# Side-chain swaps in a minibinder against antibiotic biosynthesis monooxygenase

This site on a gammaproteobacterial antibiotic biosynthesis monooxygenase posed a problem of mixed chemistry: a binder had to cover aromatic and aliphatic side chains while accommodating the charged groups among them. All structures and binding effects here were computed, and none was measured.

Target sequence: MIAVLFEAEVTPASQERYLALAAELKPLLNNIDGFIAIERFQSLTTPGKILSLSWWRDEEAVQAWKRNLCHQAAQKEGRESIFACYHIRVAQVLREYRA

Starting binder, with 81 residues and three helices: SSMEANLDFFFMLFQFLMDIAARGQVKAEELEKAIRILRRLERLVEEDAGKVSKSEYRRGRSRVRSAIREARRALERKRAQ

The predicted pose of the binder on its target:
């Protein structure tokens, strides 16, 4: 199982309205093959800092999505865009414990 | 920039939707909903135009308008099936 972590800082006043529109997209995503879930978290100590955590079945599903994102950025700028323009981290779950 | 970060978050989710649309896994009514959401996003970007630089506003507006075109093309392809 793969976790994708997206970190960003946004202005608090505008953040709520943009996040509300993003939340309206979420039900439309339930049919993505290999997508499991997504949730947003807000930092308690850094105002305006958010973490988006998404869960994916495997790296192949994430790589298909990542290839599309990189292709879109390259077309827009007319050159290959680096993945780190959002500070996205992709992590493999090694162990899971439930209490 | 605050507008770019807000749009990046929205378009992370939107690109997931366009991925499944390319695989034929999105219904026409779901694409119609996405277009309505994008038009509301466009209005929000216009409301924020005075709160950011001219260049940030122009980039943000261009991103939203491009996404609307992409979603409309996906809807047209779905209706043609």
């Amino acid at each position: 199982m793969i976790a994708v972590l997206f970190e960003a800082e946004v202005t608090p006043a505008s953040q709520e309205r943009y996040l509300a529109l993003a939340a309206e997209l979420k039900p439309l995503l339930n049919n993505i093959d290999g997508f499991i879930a997504i949730e947003r978290f807000q930092s308690l100590t850094t105002p305006g800092k958010i973490l988006s955590l998404s869960w994916w079945r495997d790296e192949e599903a994430v790589q298909a999505w990542k290839r599309n994102l990189c292709h879109q950025a390259a077309q827009k700028e007319g050159r290959e865009s680096i993945f780190a323009c959002y500070h996205i981290r992709v992590a493999q779950v090694l162990r899971e414990y439930r209490a | 920039s605050s507008m770019e970060a807000n749009l990046d978050f929205f378009f992370m989710l939107f690109q997931f939707l366009m991925d499944i649309a390319a695989r034929g896994q999105v219904k026409a009514e779901e694409l119609e909903k996405a277009i309505r959401i994008l038009r509301r996003l466009e209005r929000l970007v216009e409301e924020d135009a005075g709160k950011v630089s001219k260049s940030e506003y122009r980039r943000g507006r261009s991103r939203v308008r491009s996404a609307i075109r992409e979603a409309r093309r996906a809807l047209e392809r779905k209706r043609a099936q």

Each variant was built on, and compared with, the best design so far, called the working design.

## I37L

I37L left predicted binding about level and was set aside. On binder helix 2, Ile37 had touched target Leu21, Glu24 and Leu25; the similarly sized leucine kept the latter two.

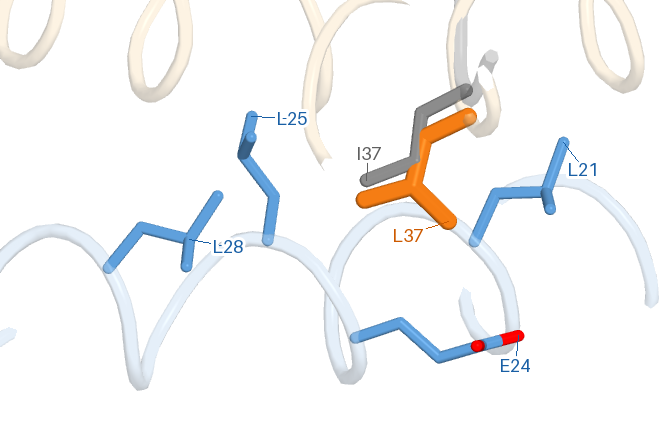
I37L is shown with the old side chain gray, the new one orange, and target Leu21, Glu24, Leu25 and Leu28 blue. In every panel, a dashed line is a polar contact in that particular model; a bond that most other predictions lack is treated as absent in the text.

## M3L/L13M/R40E

M3L/L13M/R40E was computed to be neutral and was not kept. Binder Leu3 settled against target Tyr18, and Met13 traded target Ala22 for Leu25. Reversing the charge at binder position 40 broke a salt bridge to target Glu24, so gains and losses may have cancelled.

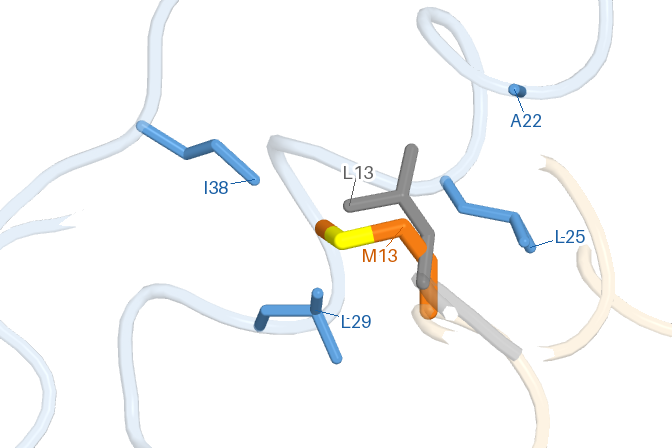
L13M is shown beside target Ala22, Leu25, Leu29 and Ile38.

## L13E/Q15F/F16I/E30D

L13E/Q15F/F16I/E30D was predicted to bind far more tightly and became the working design. On binder helix 1, Glu13 gave up leucine's packing with target Ala22 and Leu29 but formed a salt bridge to target Arg40. Phe15 lay against target Asn68, Leu69 and Gln72, where glutamine had only grazed the surface. Ile16 retained phenylalanine's hydrophobic partners, and Asp30 stayed on target Leu28.

The new charge pair was a plausible contributor, but no swap was tested alone.

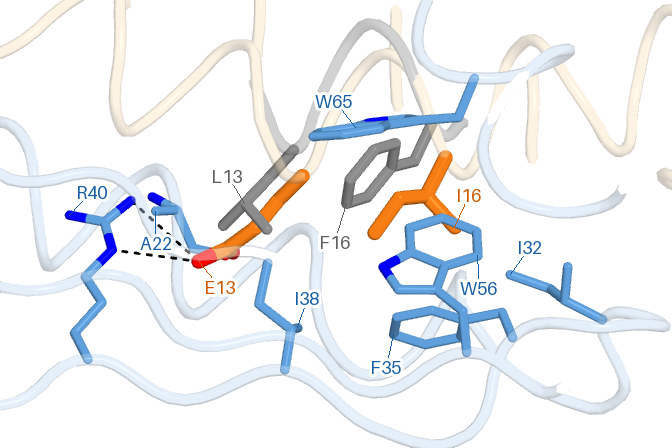
F16I and L13E are shown with target residues including Phe35, Ile38, Arg40, Trp56 and Trp65.

## N6G/F9Y/R23K/D48E

N6G/F9Y/R23K/D48E underperformed in silico and was dropped. Binder Tyr9 added hydrogen bonds to the target backbone at Ala8 and Ile50. However, Gly6 lost most of asparagine's packing and its hydrogen bond to target Ser14, Lys23 let go of the target Asp33 backbone, and Glu48 lacked the salt bridge to target Arg17. Glycine may also have loosened helix 1.

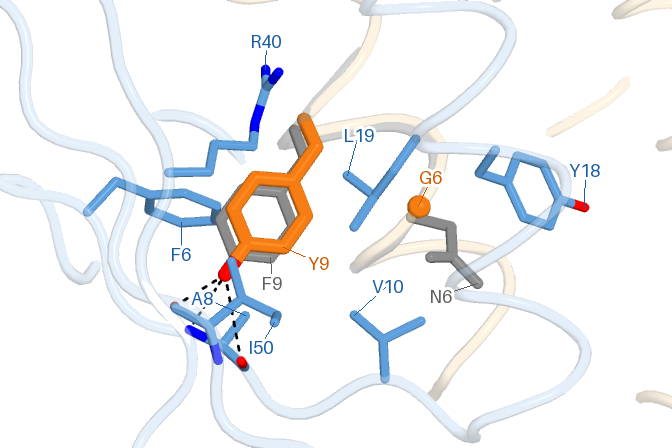
F9Y and N6G are shown near target Phe6, Ala8, Val10, Tyr18 and Ile50.

## I20G

I20G was predicted to boost binding and was carried forward. Binder Ile20 had rested on target Ile32, which glycine scarcely reached. Meanwhile, binder Leu17 regained target Leu29, Glu13 reached target Leu25, and Gln25 hydrogen-bonded to the target Asp33 backbone. Removing bulk late in helix 1 perhaps let its neighbours sit closer.

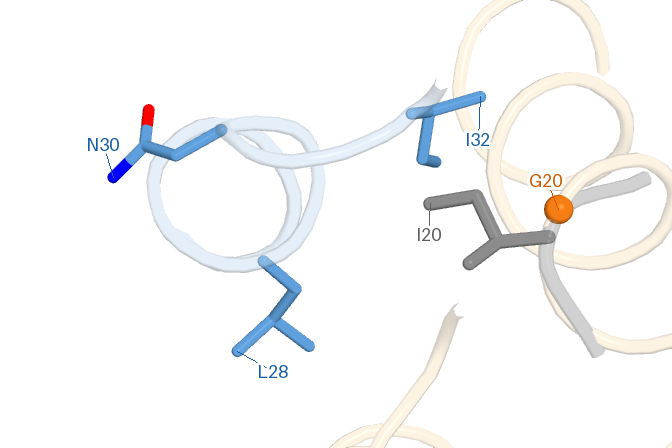
I20G is shown with target Leu28, Asn30 and Ile32.

## E13Q

E13Q made little computed difference, so glutamate stayed. Binder Gln13 replaced the salt bridge to target Arg40 with a hydrogen bond and added another to the target Ala22 backbone. This suggested that a neutral polar partner could serve the arginine about equally well.

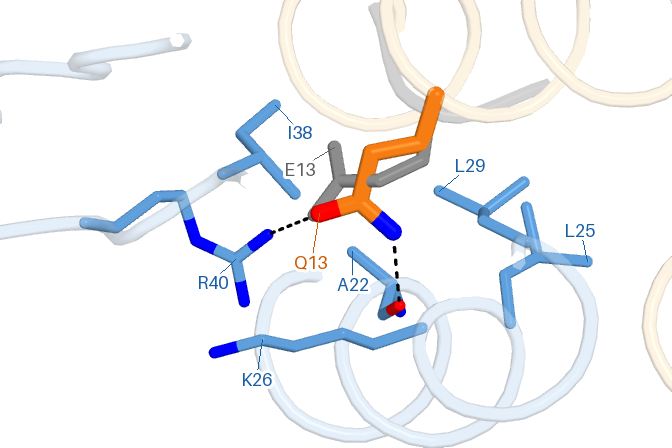
E13Q is shown among target Ala22, Leu29, Ile38 and Arg40.

## F9Y/F10Q/L44V

F9Y/F10Q/L44V was expected to hurt binding and was rejected. Binder Phe10 had covered target Leu21, Ala22 and Leu25, whereas glutamine turned to target Tyr18 and Leu19. Tyr9 lost target Val10, while Val44 kept leucine's partners. Uncovering the hydrophobic patch was a likely cost, though inseparable from the other swaps.

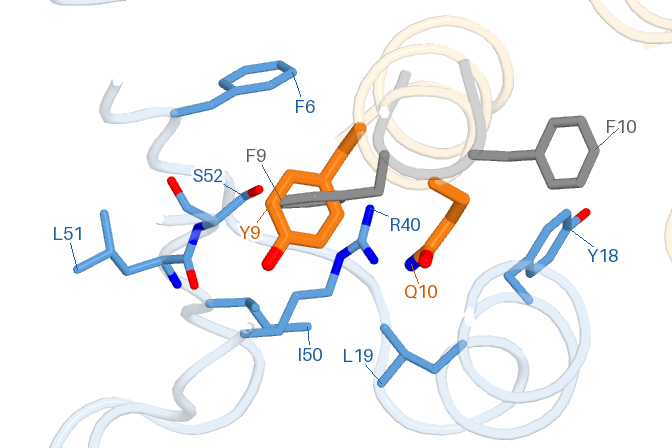
F9Y and F10Q are shown with target Phe6, Tyr18, Leu19 and Arg40.

## I37F

With I37F, modelled binding hardly moved, and isoleucine remained. The ring exchanged target Leu21 for Leu28 while holding Glu24 and Leu25. This position apparently tolerated several hydrophobic shapes.

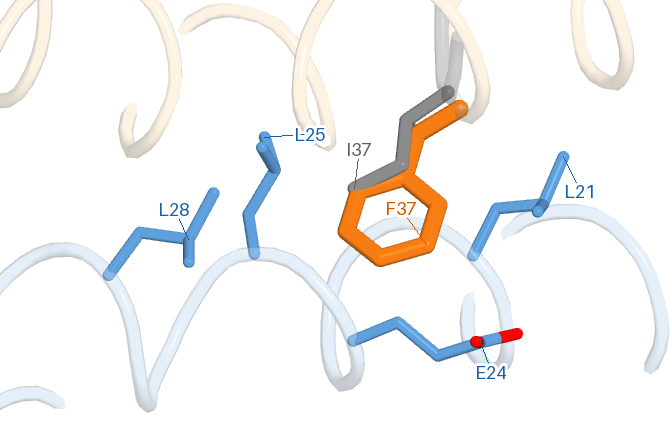
I37F is shown against target Leu21, Glu24, Leu25 and Leu28.

## N6I

N6I matched the working design in silico and was not adopted. On helix 1, isoleucine sacrificed the hydrogen bond to target Ser14 and added packing with target Leu19, seemingly an even trade.

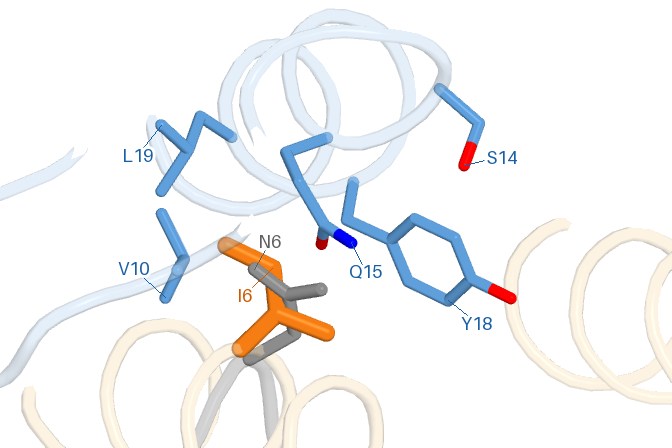
N6I is shown beside target Val10, Ser14, Tyr18 and Leu19.

## L44K

L44K had no clear predicted effect and was left behind. Binder Lys44 preserved packing with target Arg17 and Tyr18 and reached target Leu21. Its long carbon chain may have stood in for leucine, despite bringing a positive charge near the arginine.

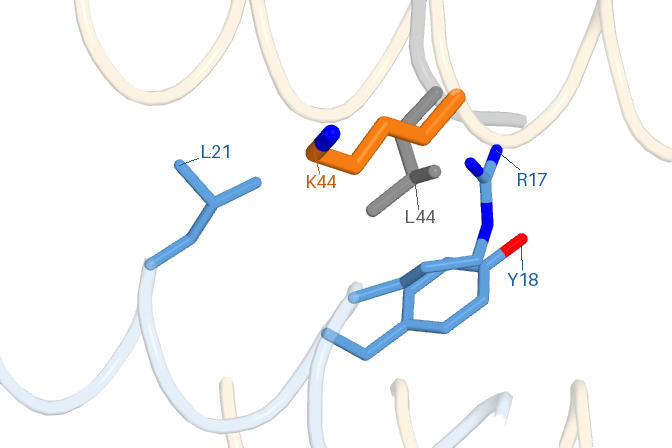
L44K is shown with target Arg17, Tyr18 and Leu21.

## V45F

V45F was expected neither to help nor to hurt, so valine stayed. Both side chains merely brushed target Tyr18 from helix 2, leaving the larger ring little to engage.

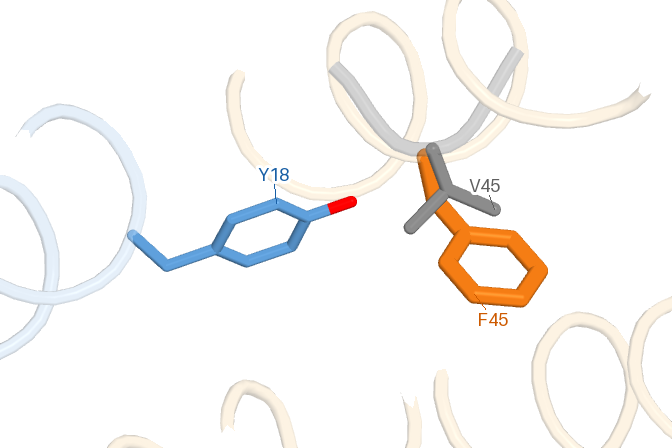
V45F is shown near target Tyr18.

## D8L

Predicted affinity was essentially unchanged by D8L, which was not retained. Binder Leu8 kept target Phe6 and added target Leu69 and Phe83. The contacts did not explain why this extra packing brought no benefit.

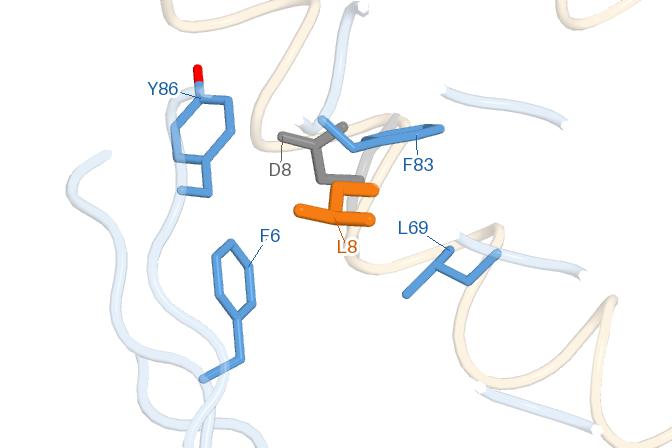
D8L is shown among target Phe6, Leu69, Phe83 and Tyr86.

## E4F/F9L/F15Q

E4F/F9L/F15Q was computed to be favorable and became the working design. Binder Phe4 met target Ser81, where glutamate had made no lasting contact. The smaller Leu9 held target Phe6, Arg40 and Ile50 but released Ala8, Val10 and Ser52. The restored Gln15 lay against target Trp65, Asn68 and Leu69, and binder Asp8 gained a hydrogen bond to the target Ala84 backbone.

Helix 1 may have seated differently, though no single swap could be credited.

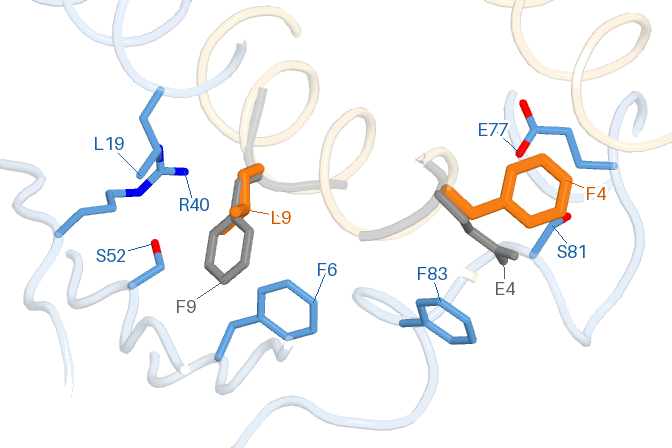
F9L and E4F are shown with target Phe6, Arg40, Ser52 and Ser81.

## R40K/L44F/E70D

R40K/L44F/E70D came out level in silico and was set aside. Binder Lys40 preserved the salt bridge to target Glu24, and Phe44 added target Leu21. On helix 3, the shorter Asp70 lost a hydrogen bond to target Gln72, possibly offsetting that packing.

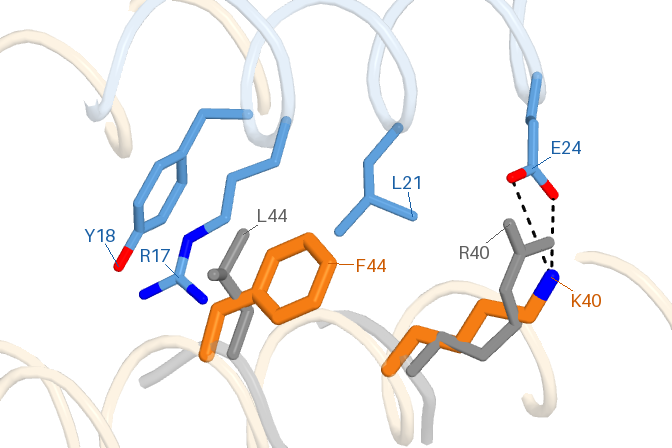
L44F and R40K are shown beside target Arg17, Tyr18, Leu21 and Glu24.

## M3Q/Q25Y/R59I

M3Q/Q25Y/R59I was predicted to bind about as tightly and was not kept. Binder Gln3 hydrogen-bonded to target Tyr18, which methionine had only skimmed. In the binder loop, Tyr25 gained target Ile32 but lost the hydrogen bond to the target Asp33 backbone. Ile59, like arginine, touched target Glu77. These exchanges appeared to balance.

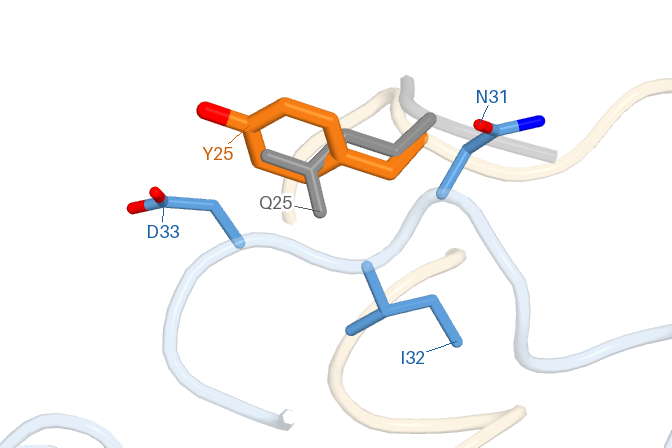
Q25Y is shown with target Asn31, Ile32 and Asp33.

## I16T

I16T was predicted to diminish binding and was rejected. Binder Thr16 still touched target Leu29, Ile32, Phe35 and Trp56, but a hydrogen bond replaced packing with target Trp65. That bond probably could not repay the cost of placing a smaller, polar side chain in a hydrophobic pocket.

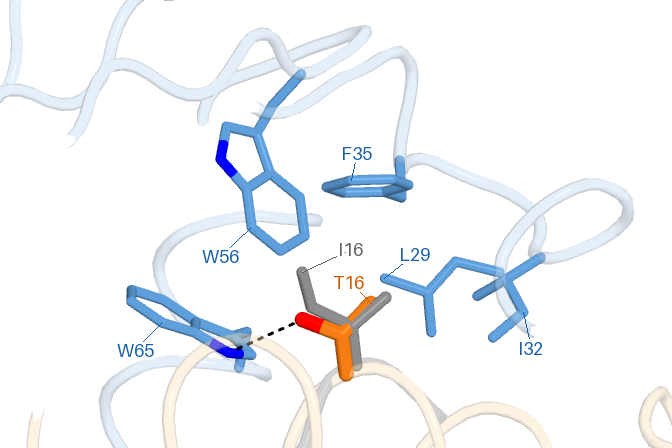
I16T is shown among target Leu29, Ile32, Phe35, Trp56 and Trp65.

## E4F/F9L/L13E/F16I/I20G/E30D

The best design overall carried these six net swaps and outperformed the start by a wide margin in silico, with a confidently predicted interface.

Final sequence: SSMFANLDLFFMEFQILMDGAARGQVKAEDLEKAIRILRRLERLVEEDAGKVSKSEYRRGRSRVRSAIREARRALERKRAQ

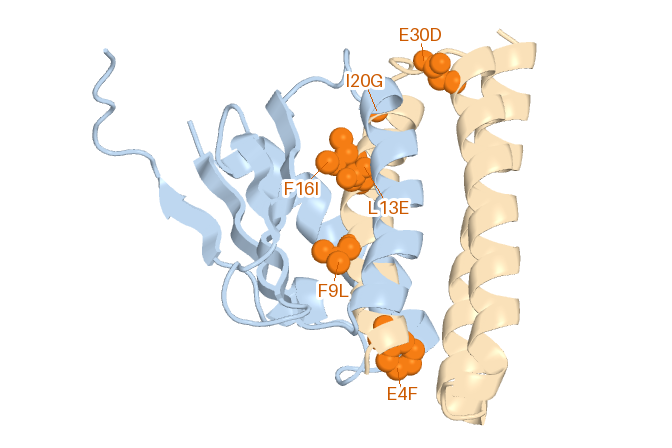
The whole final complex is shown with the target pale blue, the binder pale orange, and side chains differing from the start as orange spheres.

## What the target wants from a binder

The predictions favored an interface carried by binder helix 1. Position 16 needed a hydrophobic side chain for the pocket around target Phe35, Trp56 and Trp65. Position 13 suited glutamate or glutamine facing target Arg40, and glycine beat isoleucine at position 20. Binder Phe10 covered target Leu21, Ala22 and Leu25, while Met12, never varied, touched target Phe6 and Trp65. Binder Phe4 and Leu9 had support only as part of a group.

Helix 2 was more permissive along target Arg17 to Leu28. Binder position 37 accepted different hydrophobic residues and position 44 even took lysine, but extra bulk brought no predicted gain.

The clearest thing to avoid was threonine at binder position 16. Gly6, Tyr9 and Gln10 in the binder also warranted caution, although each appeared only in unfavorable combinations. Overall, the predictions favored matching each patch's chemistry over simply adding contacts.